# Side-chain changes in a minibinder against a LuxR-type domain

The target was an HTH luxR-type domain-containing protein from unclassified Candidatus Gastranaerophilales, possibly just one domain of it. Its site was a mostly helical surface with adjoining loops, mixing nonpolar and charged side chains.

Target sequence: MLGHEITNVKRENSKSILTGRELEYLSLASIGCENKMIGTILTVSKATVKKTFETVFVKLHARNRAHAVTIAFVHNILSEEIIRNITDKYSEKLQKYFYQD

Starting minibinder, 81 residues: MSKEEFRKLLGKHSGKRLEKIYKDLFNDLAAKASPEARKALEEEYAEFLKEAKNKPSKTLEYYVKRMERLAKIFLEGEKKQ

All structures and effects described here were computed, and none was measured. The starting design could not be placed on the target with confidence. Each variant was made from, and compared with, the best design so far. Changed positions always belong to the binder.

## L to I at position 9

L9, in helix 1, had no reliable target contacts. Changing it to I appeared to have no effect on predicted binding. Placement remained uncertain, and the change was not kept.

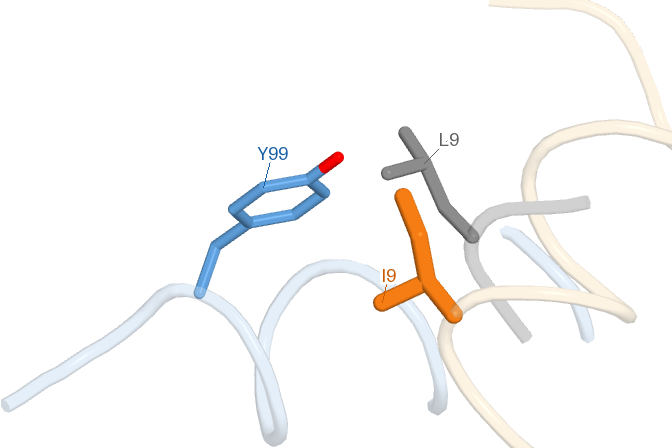
L to I at position 9 near target Y99, with the old side chain gray, the new one orange and target residues blue. In every panel, a dashed line is a polar contact in that particular model; the text goes by what most predictions agree on, which may be fewer bonds.

## M to F at position 67 and A to L at position 71

Neither M67 nor A71, both in helix 3, had a known partner. What changing them to F and L did was reduce predicted binding. With placement still unresolved, contacts offered no explanation, and the pair was dropped.

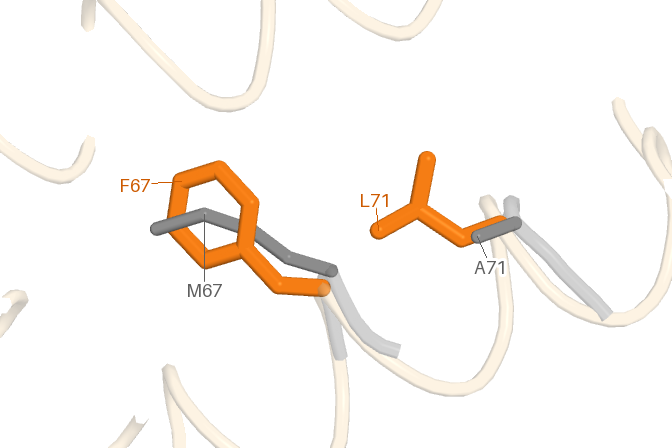
M to F at position 67 and A to L at position 71, with the old binder laid onto the new pose and no target residue close enough to draw.

## R to A at position 17 and L to I at position 18

R17 and L18, in helix 1, also lacked dependable contacts. With A and I in their places, binding was expected to persist unchanged. No clear arrangement emerged, and neither change was kept.

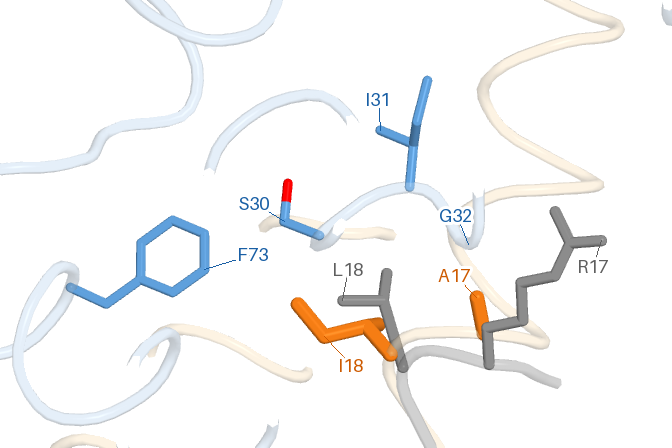
R to A at position 17 and L to I at position 18 near target S30, I31, G32 and F73, with the old binder laid onto the new pose.

## L to V at position 25

L25, in helix 1, had no assignable partner. Changing it to V appeared to improve predicted binding. The binder now took a defined position, with V25 grazing target V69 and T70. The shorter side chain may have let the helix settle against the target, though such light contact is little evidence. This became the best design so far.

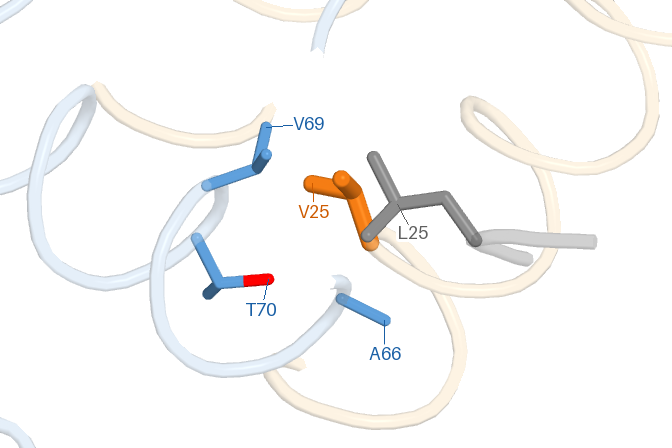
L to V at position 25, with target A66, V69 and T70.

## E to L at position 78

E78, in helix 3, only brushed target T7. Changing it to L reduced predicted binding. L78 made the same faint contact, leaving the loss unexplained, and E78 stayed.

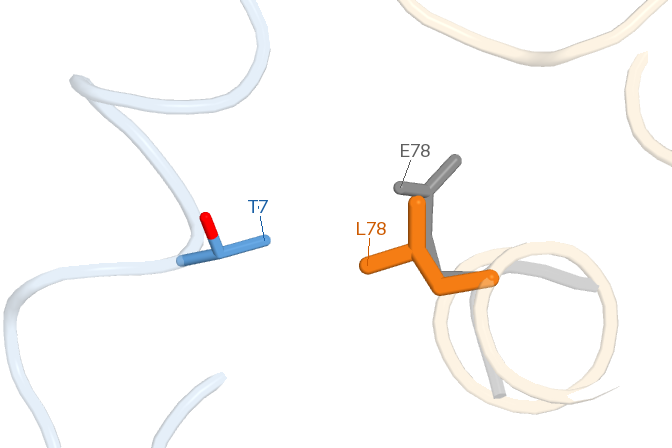
E to L at position 78, with target T7.

## K to R at position 3 and V to I at position 64

K3, in helix 1, rested against target D88, and V64, in helix 3, against target F73, E80 and I83. With R and I substituted, binding was expected to hold steady.

I64 kept the same neighbors, while R3 had no lasting contact. Binder R7 lost its contact with target R84 and its salt bridge to target D88, but binder R17 gained a salt bridge to target E34. These shifts may have canceled out. Neither change was kept.

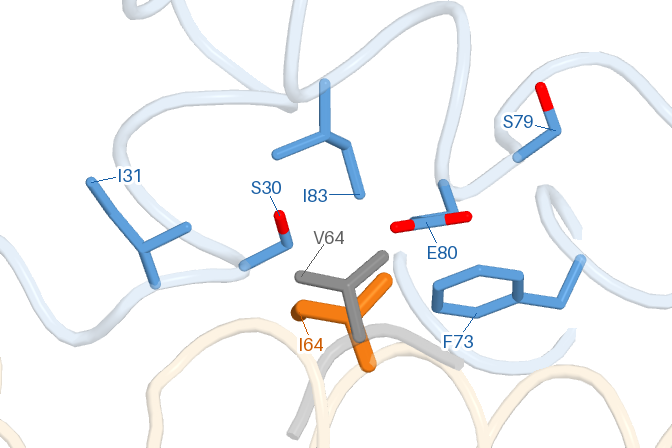
V to I at position 64, with target S30, I31, F73, S79, E80 and I83.

## E to I at position 61 and E to A at position 68

In helix 3, E61 lay against the like-charged target E80, and E68 against target F73. Changing them to I and A appeared to impair predicted binding. The binder lost its defined position, so any relief of charge repulsion was apparently outweighed. Either change could have been responsible, and both were dropped.

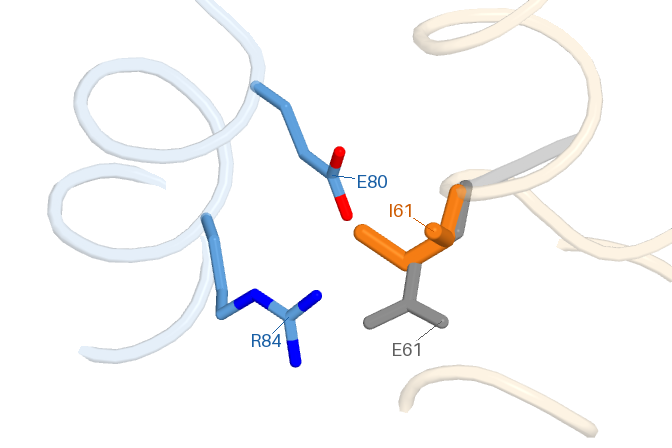
E to I at position 61, with target E80 and R84.

## K to N at position 65

K65, in helix 3, leaned on target E80. What changing it to N did was reduce predicted binding, and placement became uncertain. The long, positive lysine probably suited its acidic neighbor better than a short, neutral amide. K65 stayed.

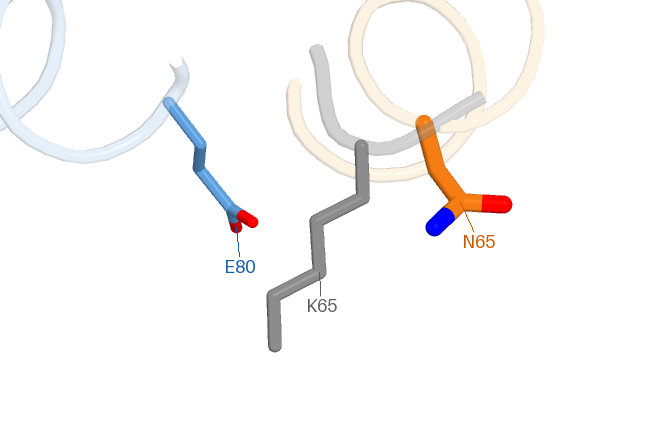
K to N at position 65, with target E80.

## H to V at position 13

H13, in helix 1, touched target F98. With V there, binding was expected to stay about the same. V13 still met F98, suggesting that this contact needed no ring. Binder M1 and K3 lost touch with target Q95 and D88, respectively. The change was not kept.

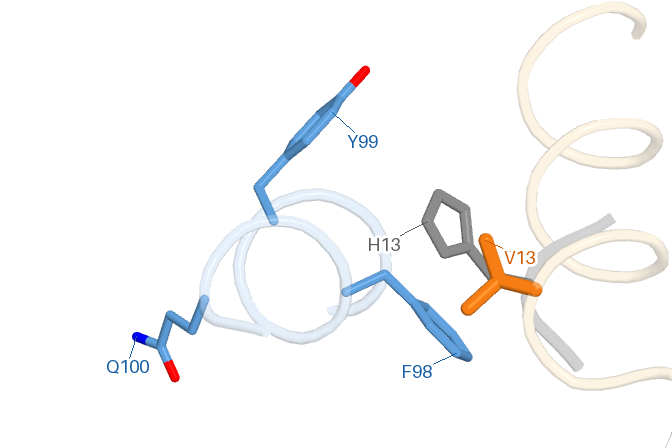
H to V at position 13, with target F98, Y99 and Q100.

## V to F at position 64 and M to I at position 67

V64 contacted target F73, E80 and I83, and M67 also met F73. Changing them to F and I appeared to improve predicted binding.

F64 kept those neighbors and reached target S30 and I31, while I67 stayed on F73. Binder D28 gained a hydrogen bond to target T70, and binder R7 moved away from the like-charged target R84, although binder M1 and H13 lost contacts. The aromatic ring plausibly filled space that V and I could not, but its effect was not separated from that of I67. Both changes were carried forward.

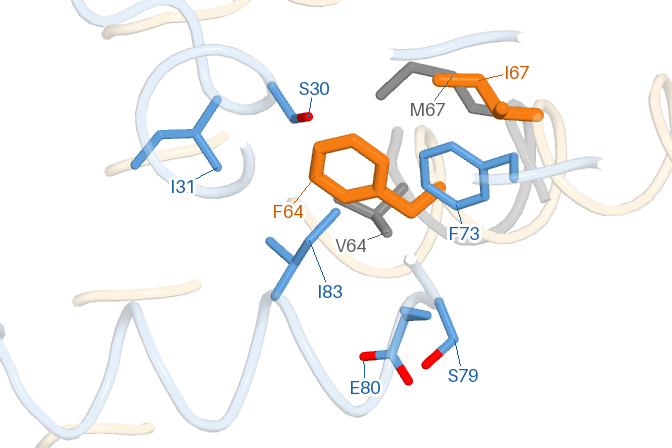
V to F at position 64 and M to I at position 67, with target S30, I31, F73, S79, E80 and I83.

## I to V at position 21

I21, in helix 1, sat against target S30. Shortening it to V reduced predicted binding. V21 only skimmed target S30 and V69, although binder L10 gained contact with target T87. Losing a methyl group may have loosened the fit in this design, and I21 stayed.

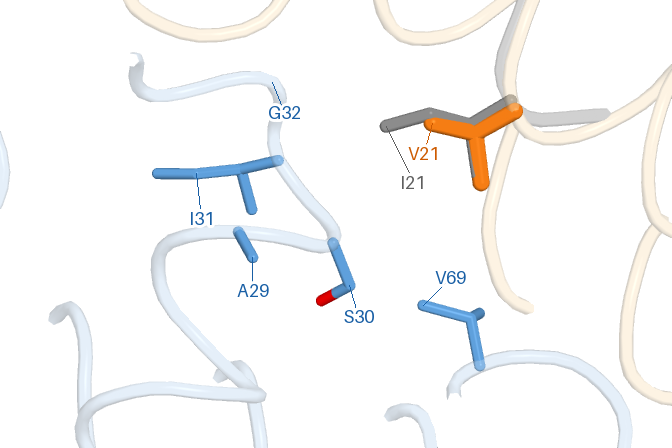
I to V at position 21, with target A29, S30, I31, G32 and V69.

## A to V at position 71

A71 now lay against target F73 and V74. With V in its place, binding was expected to persist unchanged. V71 kept both partners, so there seemed to be room for it. Binder L10 and H13 gained contacts while binder F6 and L75 lost some, perhaps an even trade. A71 was retained.

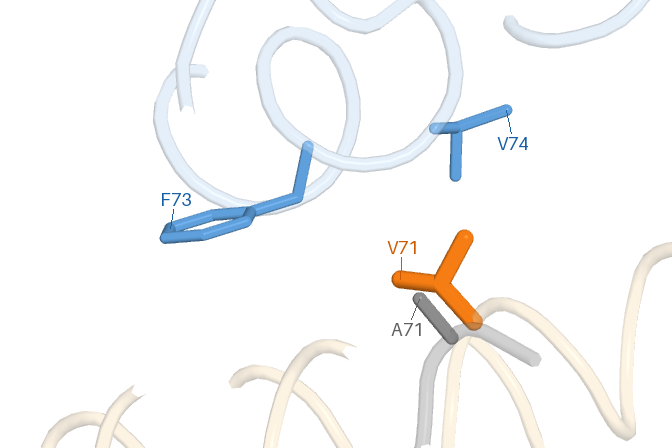
A to V at position 71, with target F73 and V74.

## R to G at position 7 and L to E at position 75

R7, in helix 1, touched target R84 and formed a salt bridge with target D88. L75, in helix 3, covered target V74. Changing them to G and E appeared to impair predicted binding severely, leaving no reliable placement. Glycine removed the salt bridge and tends to destabilize helices, while glutamate put a charge at a nonpolar contact. Either could explain the loss, and both were dropped.

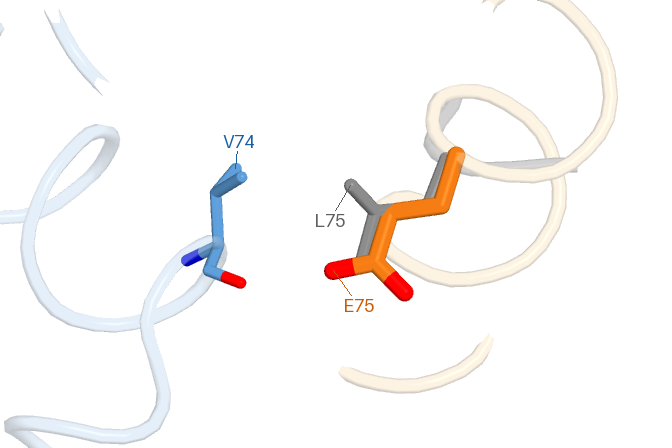
L to E at position 75 near target V74, with the variant laid onto the earlier design's pose.

## F to K at position 6 and D to N at position 28

In helix 1, F6 contacted target T87, L94 and Q95. D28 formed a salt bridge with target R63, touched target H67 and hydrogen-bonded to target T70. What changing them to K and N did was boost predicted binding.

K6 met target S91, N28 retained only its packing against T70, and binder F74 gained contact with target V74. Since the changed residues lost partners, the contacts did not readily explain the gain. Both changes were carried forward.

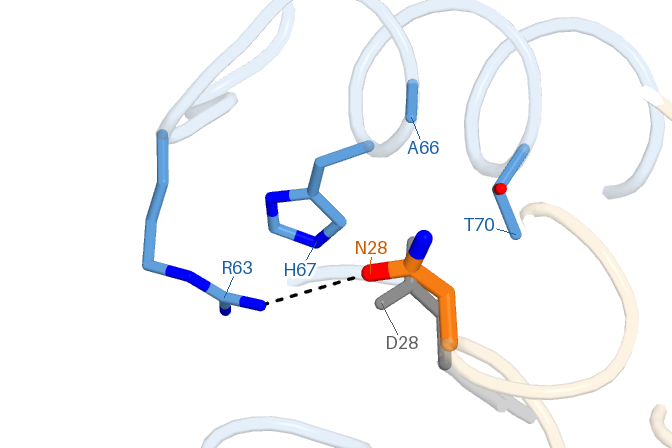
D to N at position 28, with target R63, A66, H67 and T70.

## F to S at position 64 and E to N at position 68

F64 spanned target S30, I31, F73, E80 and I83. E68 touched target F73 and S79 and hydrogen-bonded to the backbone of target E80. With S and N substituted, binding was expected to weaken sharply. The binder could no longer be placed with confidence. Serine probably left a cavity, and asparagine may have been too short for the hydrogen bond. The pair was dropped.

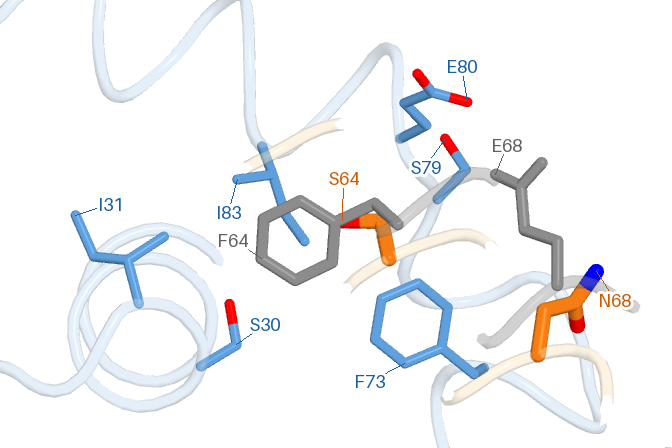
F to S at position 64 and E to N at position 68, with target S30, I31, F73, S79, E80 and I83.

## D to L at position 24 and E to P at position 61

D24, in helix 1, rested on target A66, and E61 remained beside target E80. Changing them to L and P appeared to impair predicted binding greatly, and the defined arrangement was lost. Proline may have distorted helix 3, or leucine may have crowded A66. Neither was kept.

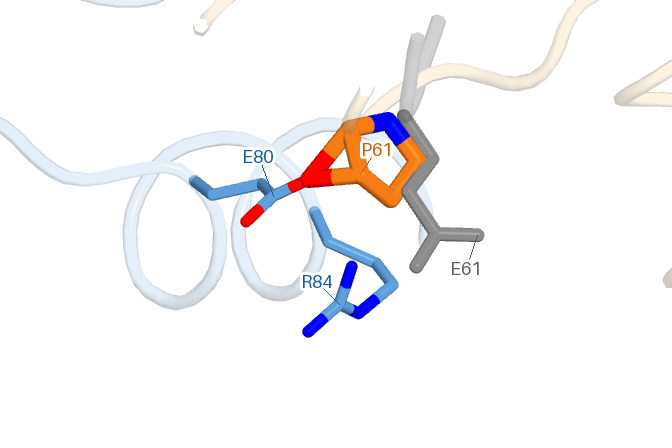
E to P at position 61, with target E80 and R84.

## I to V at position 21, with K6 and N28 present

I21 still contacted target S30. Changing it to V left predicted binding about as it was. This time V21 held on to S30, while binder S14 gained target F98 and binder F74 lost target V74. The cost of the shorter side chain thus seemed to depend on the surrounding design. I21 stayed.

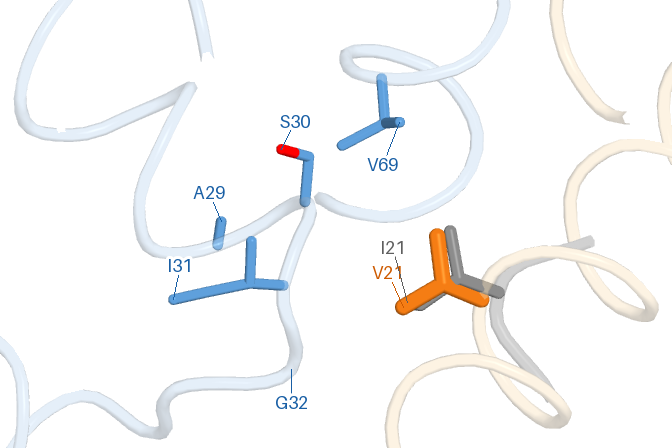
I to V at position 21, with target A29, S30, I31, G32 and V69.

## R to S at position 17

R17 lay against G32 in a target loop. With S there, binding was expected to weaken greatly. S17 still touched G32, so the contacts did not explain the loss. Arginine's reach or charge may have mattered once the binder was seated, since the earlier neutral variant containing A17 had no settled position. R17 stayed.

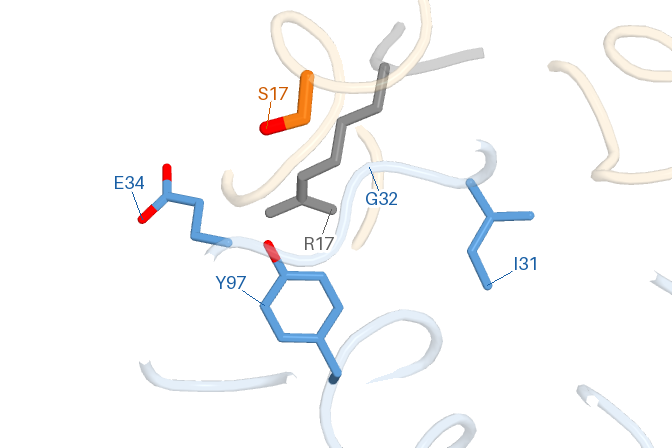
R to S at position 17, with target I31, G32, E34 and Y97.

## S to M at position 14

S14, in helix 1, made only glancing contact with target I31 and F98. Changing it to M appeared to improve predicted binding. M14 nestled against target G32 and F98, probably because its long, flexible, nonpolar side chain filled a gap that serine left open. The change was kept.

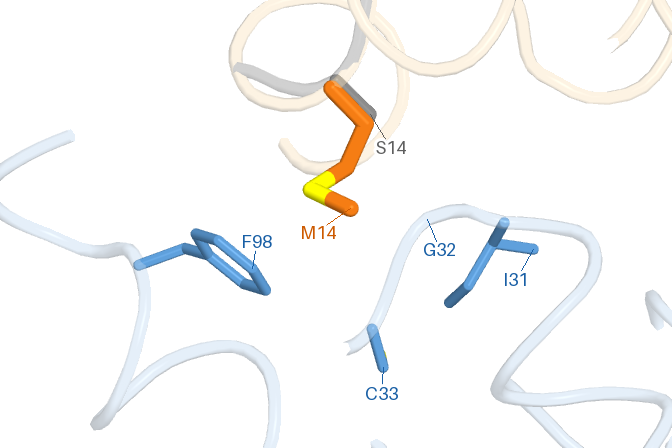
S to M at position 14, with target I31, G32, C33 and F98.

## The resulting design

The M14 variant was the best overall, with a confidently modelled interface and far better predicted binding than the start. It carried K6, M14, V25, N28, F64 and I67. In this complex, K6 formed a salt bridge with target E92, N28 hydrogen-bonded to target T70, and R17 hydrogen-bonded to the backbone of target G32.

Final sequence: MSKEEKRKLLGKHMGKRLEKIYKDVFNNLAAKASPEARKALEEEYAEFLKEAKNKPSKTLEYYFKRIERLAKIFLEGEKKQ

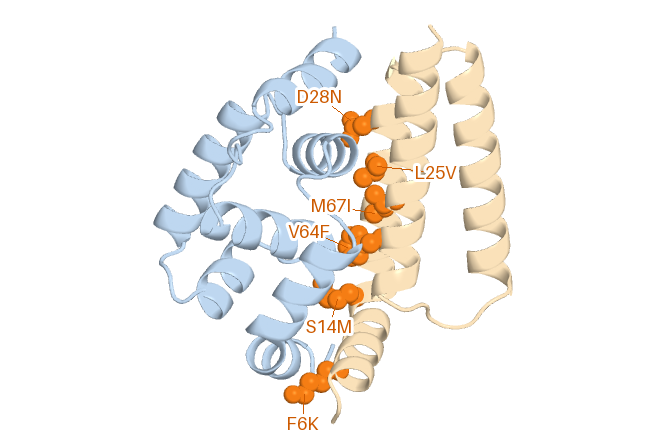
The whole final complex, with the target pale blue, the binder pale orange and side chains that differ from the start as orange spheres.

## What this target wants from a binder

The predictions favored nonpolar packing from helices 1 and 3. On helix 1, this meant a long side chain at position 14 against target G32 and F98, isoleucine as the safer choice at 21 against target S30 and I31, and a compact valine at 25 by target T70. On helix 3, they favored an aromatic residue at 64, introduced together with I67, against the patch around target I31, F73 and I83. Binder A71 and L75 covered target V74.

Around this core, the predictions favored long, positive side chains at 17, by target G32, and at 65, by target E80. Binder R7 and E68 also seemed worth preserving for their bonds to target D88 and the E80 backbone, although neither was changed alone. K6 and N28 were favored as a pair.

The predictions argued against short polar residues at 17 and 65, and against leucine at 78. Judging only from paired changes, they also disfavored serine at 64, a charge at 75, and glycine at 7 or proline at 61 within the contacting helices.